User: The target is an SCP2 domain-containing protein from a Candidatus Lokiarchaeota archaeon.

Target sequence: MKEAQKNTVLSLFTRSLEAIVERKRKNPNFMKKIKKLNVKLNIGLEIDKDEYIWFHFILNNGKVETDKGRLEENFDLVIMAVPEDLMFFTNGENSLFHMLFKKNKFGKRKLQIKKGSTGRNLKKLIKIPAILSLDNGKK

Starting nanobody, numbered sequentially along the chain: QVQLAESGGGLVQPGGSLRLSCSASGGIDGFPWMGWYRQAPGKQRELVASIFSVVYETTNYADSVKGRFTISRDNVEKRVYLEMNNLKPEDTAVYYCNARDFLDSYWGQGTQVTVSS

This is the structural model for those sequences.
């Protein structure tokens, strides 16, 4: 995949996650859930078998920052997925459990999780759907 | 407001073929994902085929239709197609086009496909 094509994919995902959070901000219950939540993620998109492109997502007390590239330090989790599978997770069609137990087209789990730079507790994983996933979209 | 329009459904004998077509008001360029679902009476709606198109295309098929159905996207005509070959009575259903971006999902009204002797 050419570098310009990789940047197109990364730009789509970063802009889309920002848009998802912006829509969710209209829900007061969402704002209550994330008001004190701090999460820093490195997100890998598997564009071919074992070939990844990277962006990061930072939630800091309700404020979102996301851009291409990996955070080098001070990140809580690494999550990895095939682009289509991540889209279905973020749009609410696939639950977190579906993503963790079903396999992608490369025979890996649809969502792969690695611990962060400080060995942070994977308990932050259960908060990811509230941050990155819309309602299931069935309606 | 996006509106999807399906066409190409009908009545066909077992072993026959149909081609479904889907278009969107304003075109399909804004939808990285498009798919075909079907729903038979009394059953849950199920995904039949999908195409994910950002830089290159990735297609997926339900096991029940692999080798018989082909999804394609034509960016010149702004349409998504479902070529259905070797149709069986169990393929009888209303077929729905679905287009997705990251925020929203849009459905067509459906087109009936009936496979009967």
């Amino acid at each position: 995949m050419k570098e310009a094509q990789k940047n197109t994919v990364l730009s789509l995902f970063t802009r889309s996650l920002e848009a998802i959070v912006e829509r969710k901000r209209k829900n007061p219950n969402f704002m209550k859930k994330i008001k004190k939540l701090n999460v820093k993620l490195n997100i890998g998109l598997e564009i071919d078998k074992d070939e990844y492109i990277w962006f990061h997502f930072i939630l800091n007390n309700g404020k979102v920052e996301t851009d291409k590239g990996r955070l080098e330090e001070n990140f809580d989790l690494v999550i990895m997925a095939v682009p289509e599978d991540l889209m279905f997770f973020t749009n609410g069609e696939n639950s977190l459990f579906h993503m963790l137990f079903k396999k992608n087209k490369f025979g890996k789990r649809k969502l792969q999780i690695k611990k962060g730079s400080t060995g942070r507790n994977l308990k932050k994983l259960i908060k990811i759907p509230a941050i990155l996933s819309l309602d299931n979209g069935k309606k | 407001q996006v509106q999807l329009a399906e066409s190409g459904g009908g009545l066909v004998q077992p072993g026959g073929s149909l081609r479904l077509s889907c278009s969107a008001s304003g075109g399909i360029d804004g939808f990285p994902w498009m798919g075909w679902y079907r729903q038979a009476p009394g059953k849950q709606r199920e995904l039949v085929a999908s195409i994910f198109s950002v830089v290159y295309e990735t297609t997926n098929y339900a096991d029940s239709v692999k080798g018989r159905f082909t999804i394609s996207r034509d960016n010149v005509e702004k349409r998504v197609y479902l070529e259905m070959n070797n149709l069986k009575p169990e393929d009888t259903a209303v077929y729905y086009c679905n287009a997705r971006d990251f925020l929203d999902s849009y459905w067509g009204q459906g087109t009936q496909v009936t496979v009967s002797s």

Model: The structures and the effects on binding are all computed rather than measured, with each outcome reflecting how a structure prediction model judges the interface.

User: What does the first trial, aspartate 101 to asparagine in the binder's CDR3, do?

Model: Predicted binding is essentially unchanged, so the starting design remains the current lead. Asp101 only grazes target Met87, while Asn101 makes a backbone hydrogen bond to target Asn91. Binder Trp33 loses its packing and hydrogen bond with target Glu84, which may offset that gain.

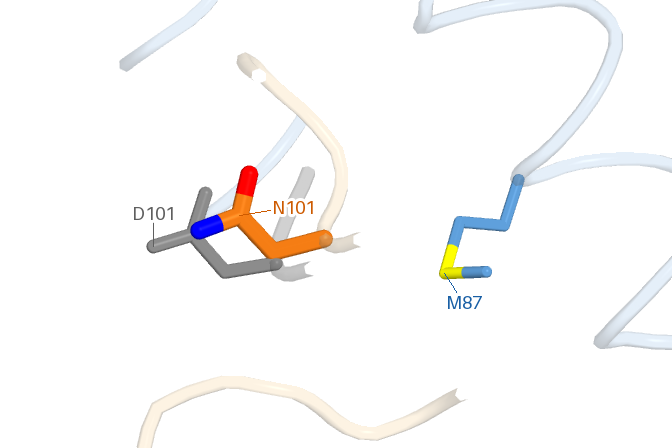
Aspartate 101 to asparagine, with the old side chain in gray, the new one in orange and target Met87 in blue. In every panel, a dashed line is a polar contact in that particular model; the text follows the consensus of the predictions, so the two can differ.

User: What about phenylalanine 52 to methionine, in CDR2?

Model: Computed binding goes down. Phe52 rests against Pro83, Glu84 and Met87 on a target helix. Methionine trades Pro83 for target Phe88, and binder Trp33 comes away from Glu84. A flexible chain probably fits this surface less well than a flat ring.

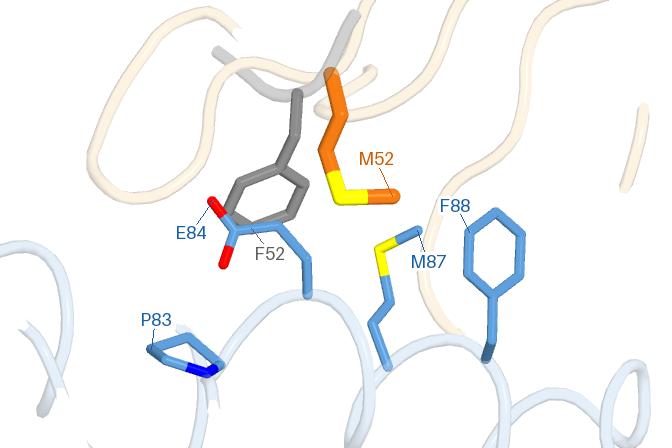
Phenylalanine 52 to methionine, beside target Pro83, Glu84, Met87 and Phe88.

User: And aspartate 104 to tyrosine, in CDR3?

Model: The calculation disfavors it. Asp104 forms a salt bridge with target Arg23. Tyrosine lies against the same arginine but has no negative charge, and its packing apparently cannot replace the ion pair.

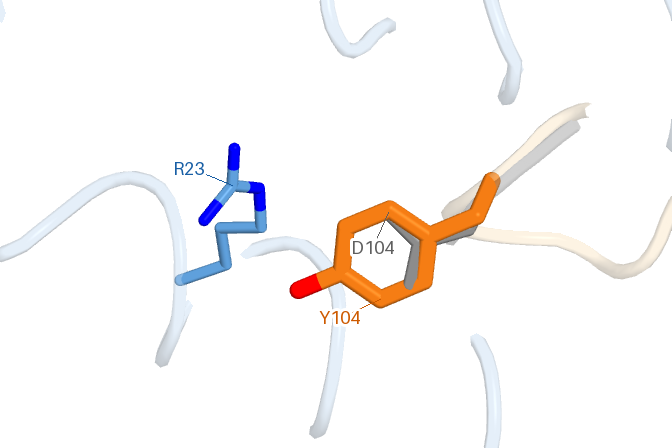
Aspartate 104 to tyrosine, with target Arg23.

User: How does phenylalanine 52 to histidine fare?

Model: Predicted binding is sharply reduced. Where phenylalanine covers target Pro83, Glu84 and Met87, the smaller, more polar histidine just brushes Glu84. Binder Val54 and Val55 change partners, and binder Thr58 loses its hydrogen bond to target Lys105, suggesting that the ring also positions the surrounding loop.

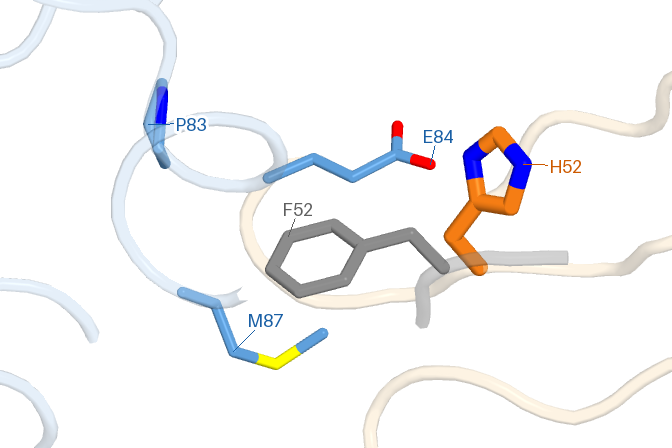
Phenylalanine 52 to histidine, near target Pro83, Glu84 and Met87.

User: What happens with leucine 103 to phenylalanine, in CDR3?

Model: Computed binding stays about level, and leucine is retained. Both residues contact target Ala19, Ile20 and Arg23, and the ring also reaches Leu134. Binder Phe102 gains backbone hydrogen bonds to target Thr90 and Asn91, but the binder gives up the Asp104 salt bridge and Trp33's hold on target Glu84. The gains and losses seem to cancel.

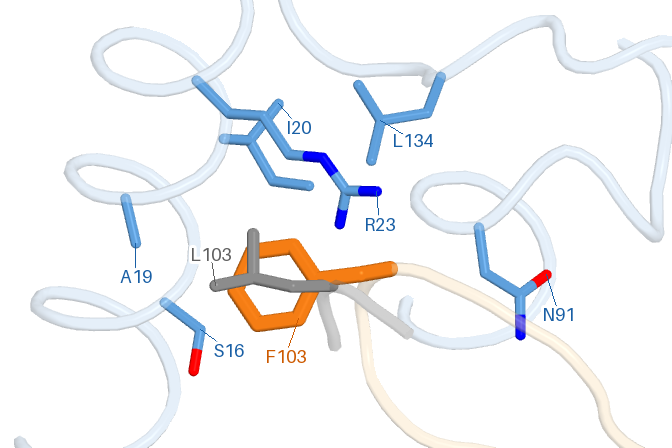
Leucine 103 to phenylalanine, among target Ser16, Ala19, Ile20, Arg23, Asn91 and Leu134.

User: What does aspartate 101 to glutamate do?

Model: It makes no appreciable difference to predicted binding and is not kept. The longer acid only skims target Met87 and Asn91, so it is hardly more engaged than aspartate. Binder Pro32 leaves target Met87 and binder Trp33 leaves target Glu84, at no evident cost.

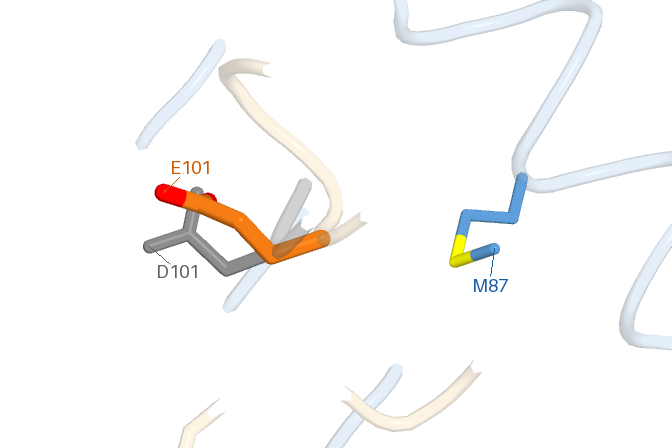
Aspartate 101 to glutamate, with target Met87.

User: And aspartate 101 to serine?

Model: The calculation is indifferent to it, so the current lead stands. Ser101 gains a backbone hydrogen bond to target Asn91, while binder Pro32 loses contact with target Met87. In this design, the side chain at 101 appears to matter little.

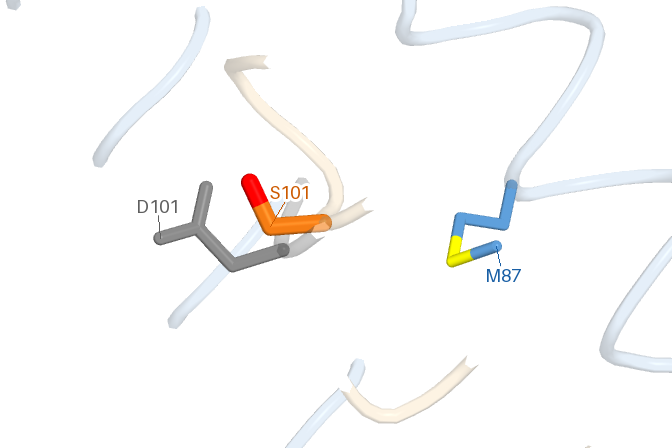
Aspartate 101 to serine, with target Met87.

User: What comes of phenylalanine 52 to tyrosine?

Model: This mutation is predicted to diminish binding. Tyrosine preserves the contacts with target Pro83, Glu84 and Met87 and adds a hydrogen bond to the Glu84 backbone. However, binder Val55 and Tyr56 lose their packing with target Gln5 and Met1, and binder Thr58 loses its bond to target Lys105. Making room for the hydroxyl may displace the rest of CDR2.

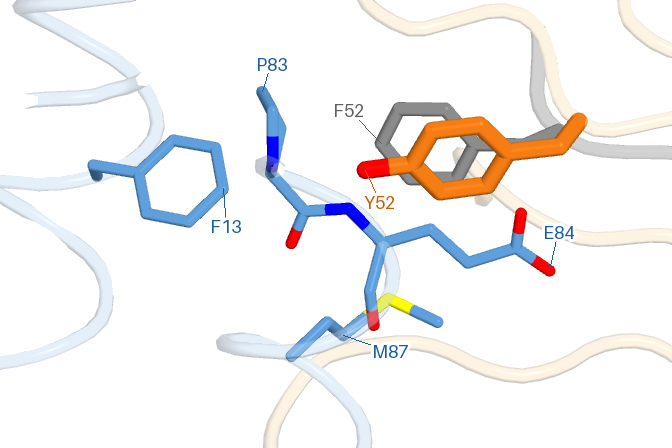
Phenylalanine 52 to tyrosine, beside target Phe13, Pro83, Glu84 and Met87.

User: How about leucine 103 to glutamate?

Model: Predicted binding is reduced. Glutamate exchanges target Ala19 for Leu134 and forms a salt bridge with target Arg23, but binder Asp104 loses its own bridge to that arginine. Binder Phe102 gains hydrogen bonds as Trp33 and Thr58 lose theirs. The likely problem is a charge placed beside nonpolar target Ile20 and Leu134 with no net gain in ion pairing.

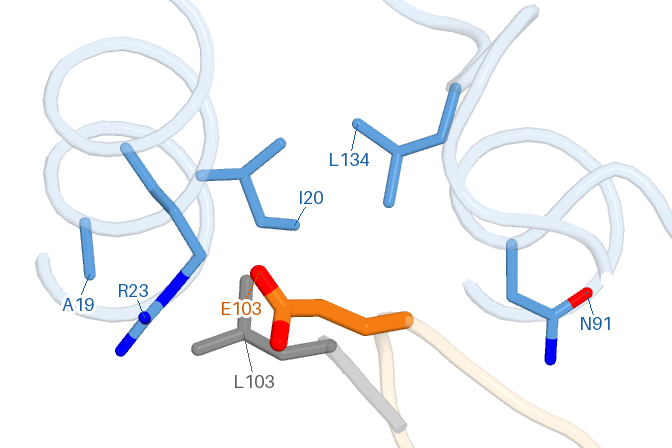
Leucine 103 to glutamate, among target Ala19, Ile20, Arg23, Asn91 and Leu134.

User: And phenylalanine 52 to leucine?

Model: It is disfavored by the calculation. Like methionine, leucine touches target Glu84, Met87 and Phe88 but misses Pro83, and binder Trp33 loses both Glu84 and Met87. Being hydrophobic seems insufficient here without phenylalanine's shape.

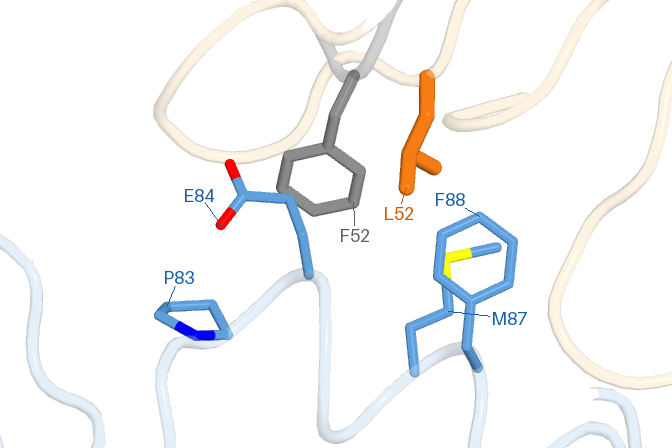
Phenylalanine 52 to leucine, beside target Pro83, Glu84, Met87 and Phe88.

User: What does arginine 100 to asparagine, in CDR3, do?

Model: Computed binding goes up, and this design becomes the current lead. Arg100 lies against target Phe88 and forms a salt bridge with Glu93. Asparagine keeps Phe88, gives up the bridge and hydrogen bonds to target Asn91. New backbone hydrogen bonds also link binder Phe102 to target Thr90 and Asn91, and binder Asp104 to Asn91. The shorter side chain plausibly lets CDR3 settle against the helix, outweighing losses that include the hydrogen bonds of binder Trp33 and Thr58.

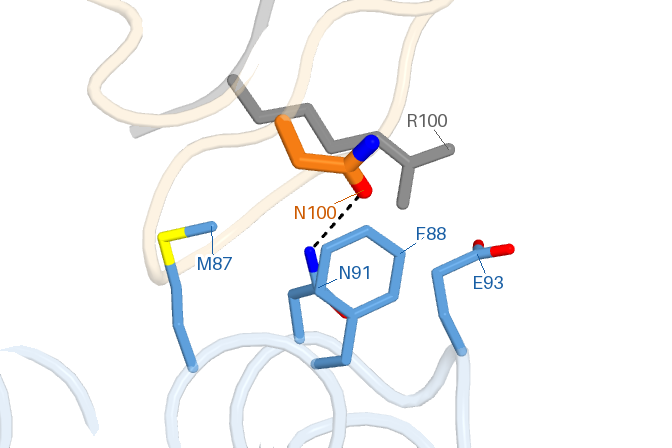
Arginine 100 to asparagine, with target Met87, Phe88, Asn91 and Glu93.

User: On that design, what about serine 105 to threonine, in CDR3?

Model: Predicted binding holds steady, and serine stays. Either residue sits against target Glu93, so the extra methyl group seems to add little. Elsewhere, binder Val55 picks up target Met1 while binder Phe52 loses target Met87.

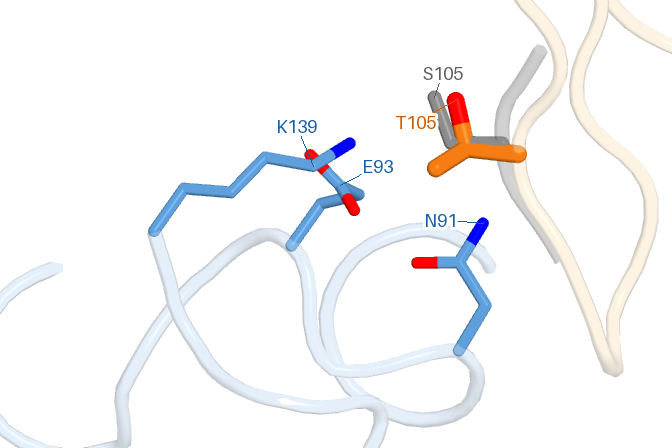
Serine 105 to threonine, near target Asn91, Glu93 and Lys139.

User: How does asparagine 100 to phenylalanine turn out?

Model: Computed binding goes down steeply. The ring contacts target Met87, Asn91 and Leu134, but it leaves Phe88 and cannot reproduce asparagine's hydrogen bond to Asn91. Binder Asp101 and Phe102 also lose their backbone hydrogen bonds to the target. The added bulk probably pries this stretch of CDR3 out of position.

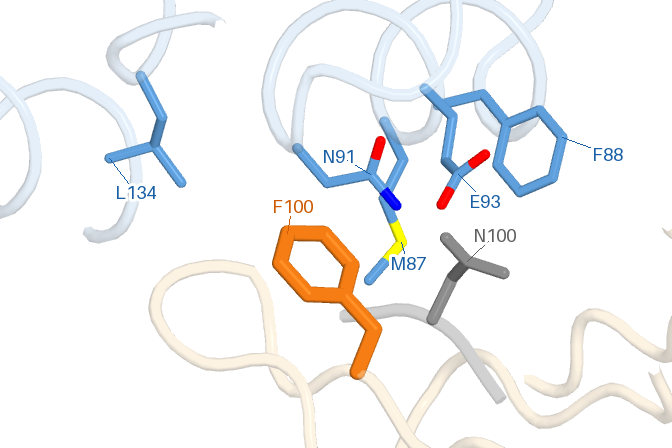
Asparagine 100 to phenylalanine, among target Met87, Phe88, Asn91, Glu93 and Leu134.

User: What does aspartate 101 to asparagine do in the current lead?

Model: Predicted binding is improved, and the mutation is carried forward with Asn100. Both residues make the same backbone hydrogen bond to target Asn91, so the contacts do not explain the gain. The same mutation is neutral next to binder Arg100, which suggests that its value depends on its neighbor.

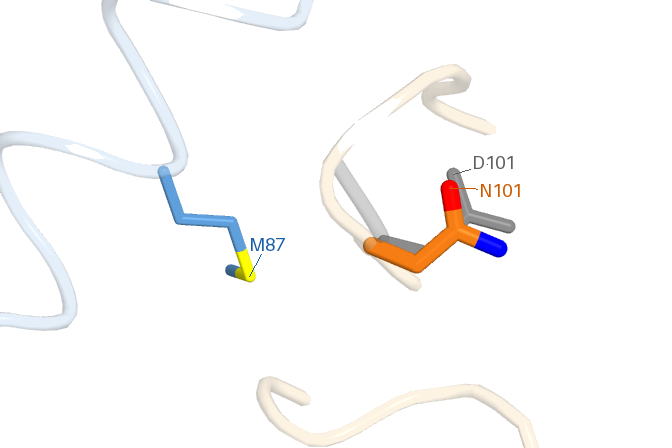
Aspartate 101 to asparagine, shown with target Met87.

User: And phenylalanine 52 to histidine in this background?

Model: The calculation disfavors it. Histidine holds on to target Glu84 but lets go of Pro83 and Met87. Binder Val54 moves onto those residues and target Phe13, leaving Leu12, while binder Pro32 and Val55 also lose contacts. The rearrangement apparently cannot make up for the missing nonpolar ring.

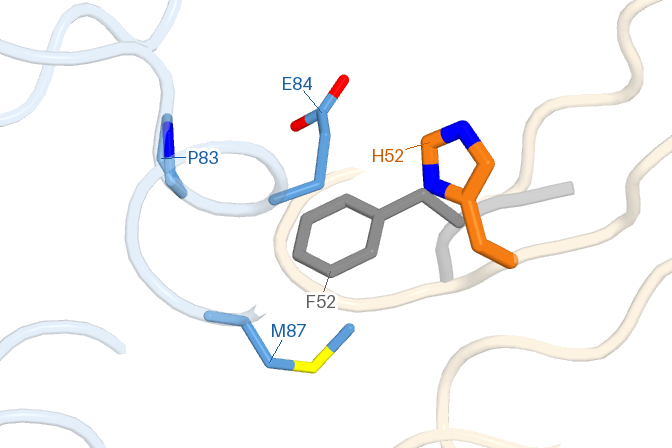
Phenylalanine 52 to histidine, with target Pro83, Glu84 and Met87.

User: What happens with phenylalanine 102 to methionine, in CDR3?

Model: It is predicted to boost binding, and Met102 joins both asparagines in the current lead. Phe102 contacts target Leu12, Phe13, Ser16 and Met87. Methionine drops Leu12, adds packing with Leu17 and Thr90, and preserves the backbone hydrogen bonds to target Thr90 and Asn91. Its flexible, nonpolar chain may fit between the helices better than a rigid ring. Binder Val54 and Leu103 also gain target Val9 and Ser16, respectively, though binder Trp33 loses Met87.

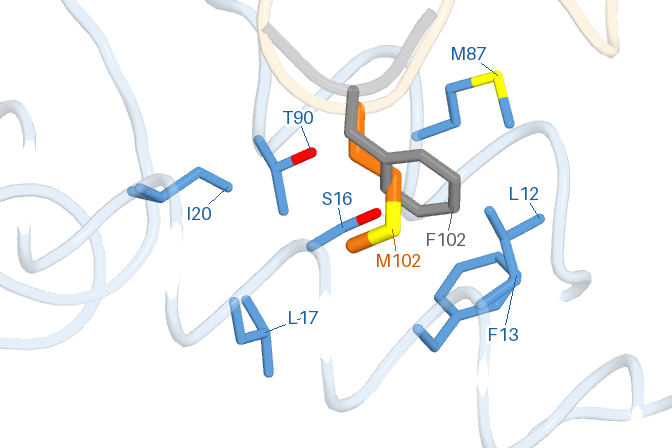
Phenylalanine 102 to methionine, among target Leu12, Phe13, Ser16, Leu17, Ile20, Met87 and Thr90.

User: What about asparagine 100 to arginine, restoring the starting residue?

Model: Predicted binding is greatly reduced. Arginine touches target Phe88 and Glu93, but it lacks both asparagine's hydrogen bond to Asn91 and its own earlier salt bridge. Binder Asp104 loses its backbone bond to Asn91, and binder Met102 slips off target Leu17. Although binder Trp33 recovers target Glu84 and Met87, the seating of CDR3 appears to count for more.

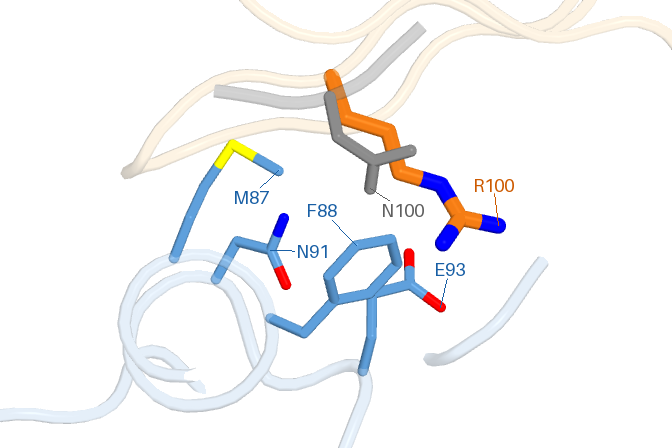
Asparagine 100 to arginine, with target Met87, Phe88, Asn91 and Glu93.

User: And serine 105 to phenylalanine?

Model: It is strongly disfavored by the calculation. Serine sits against target Glu93, whereas phenylalanine meets target Asn136 instead. Binder Asn101 loses its backbone hydrogen bond to target Asn91, and binder Met102 loses its bond to target Thr90 and its contact with Leu17. Despite some new packing elsewhere, the large ring seems to force a poorer pose.

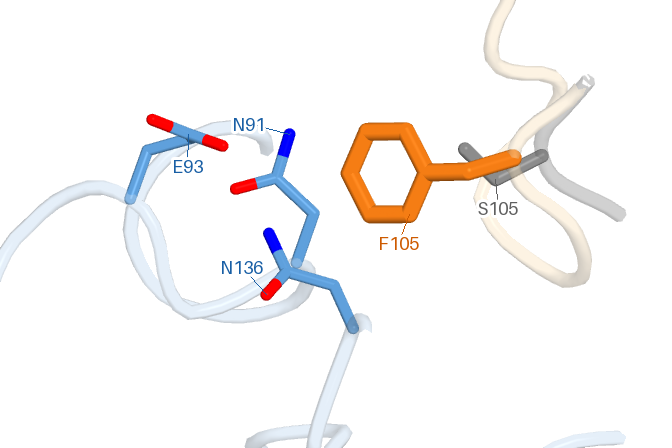
Serine 105 to phenylalanine, with the old binder laid onto the new pose near target Asn91, Glu93 and Asn136.

User: Which design comes out best overall?

Model: It is the one combining arginine 100 to asparagine, aspartate 101 to asparagine and phenylalanine 102 to methionine. Its predicted binding is greatly improved over the start, and its interface is modelled with confidence.

Final sequence: QVQLAESGGGLVQPGGSLRLSCSASGGIDGFPWMGWYRQAPGKQRELVASIFSVVYETTNYADSVKGRFTISRDNVEKRVYLEMNNLKPEDTAVYYCNANNMLDSYWGQGTQVTVSS

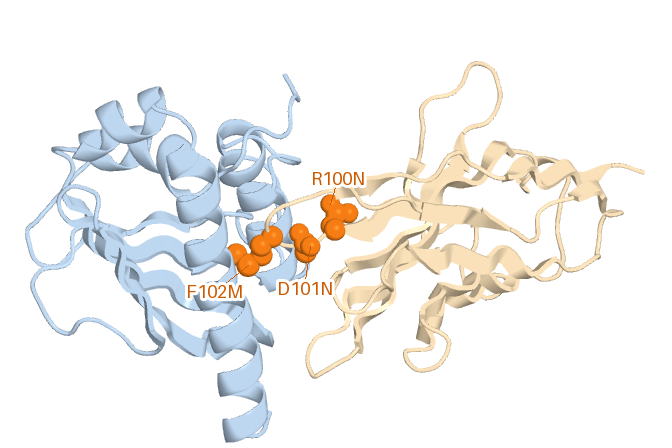
The whole final complex, with the target in pale blue, the binder in pale orange and the side chains that differ from the start as orange spheres.

User: What does this target want from a binder?

Model: The predictions favor a CDR3 whose backbone hydrogen bonds to target Thr90 and Asn91. On the binder, they prefer a compact, polar asparagine at 100, a second asparagine beside it at 101, and a flexible methionine at 102 reaching target Phe13, Leu17 and Met87. Position 103 suits a hydrophobic leucine or phenylalanine against target Ile20, position 104 an aspartate paired with target Arg23, and position 105 a small serine or threonine by target Glu93.

In CDR2, they favor phenylalanine at 52 over every alternative tried, covering target Pro83, Glu84 and Met87. Binder Pro32, Trp33, Val54, Val55 and Tyr56 add packing, though no trial tests them directly.

The calculations argue against arginine or phenylalanine at 100, a bulky ring at 105, an acid at 103, and trading the acid at 104 for tyrosine. They also suggest that a new hydrogen bond or salt bridge may not pay off when it costs neighboring residues their contacts.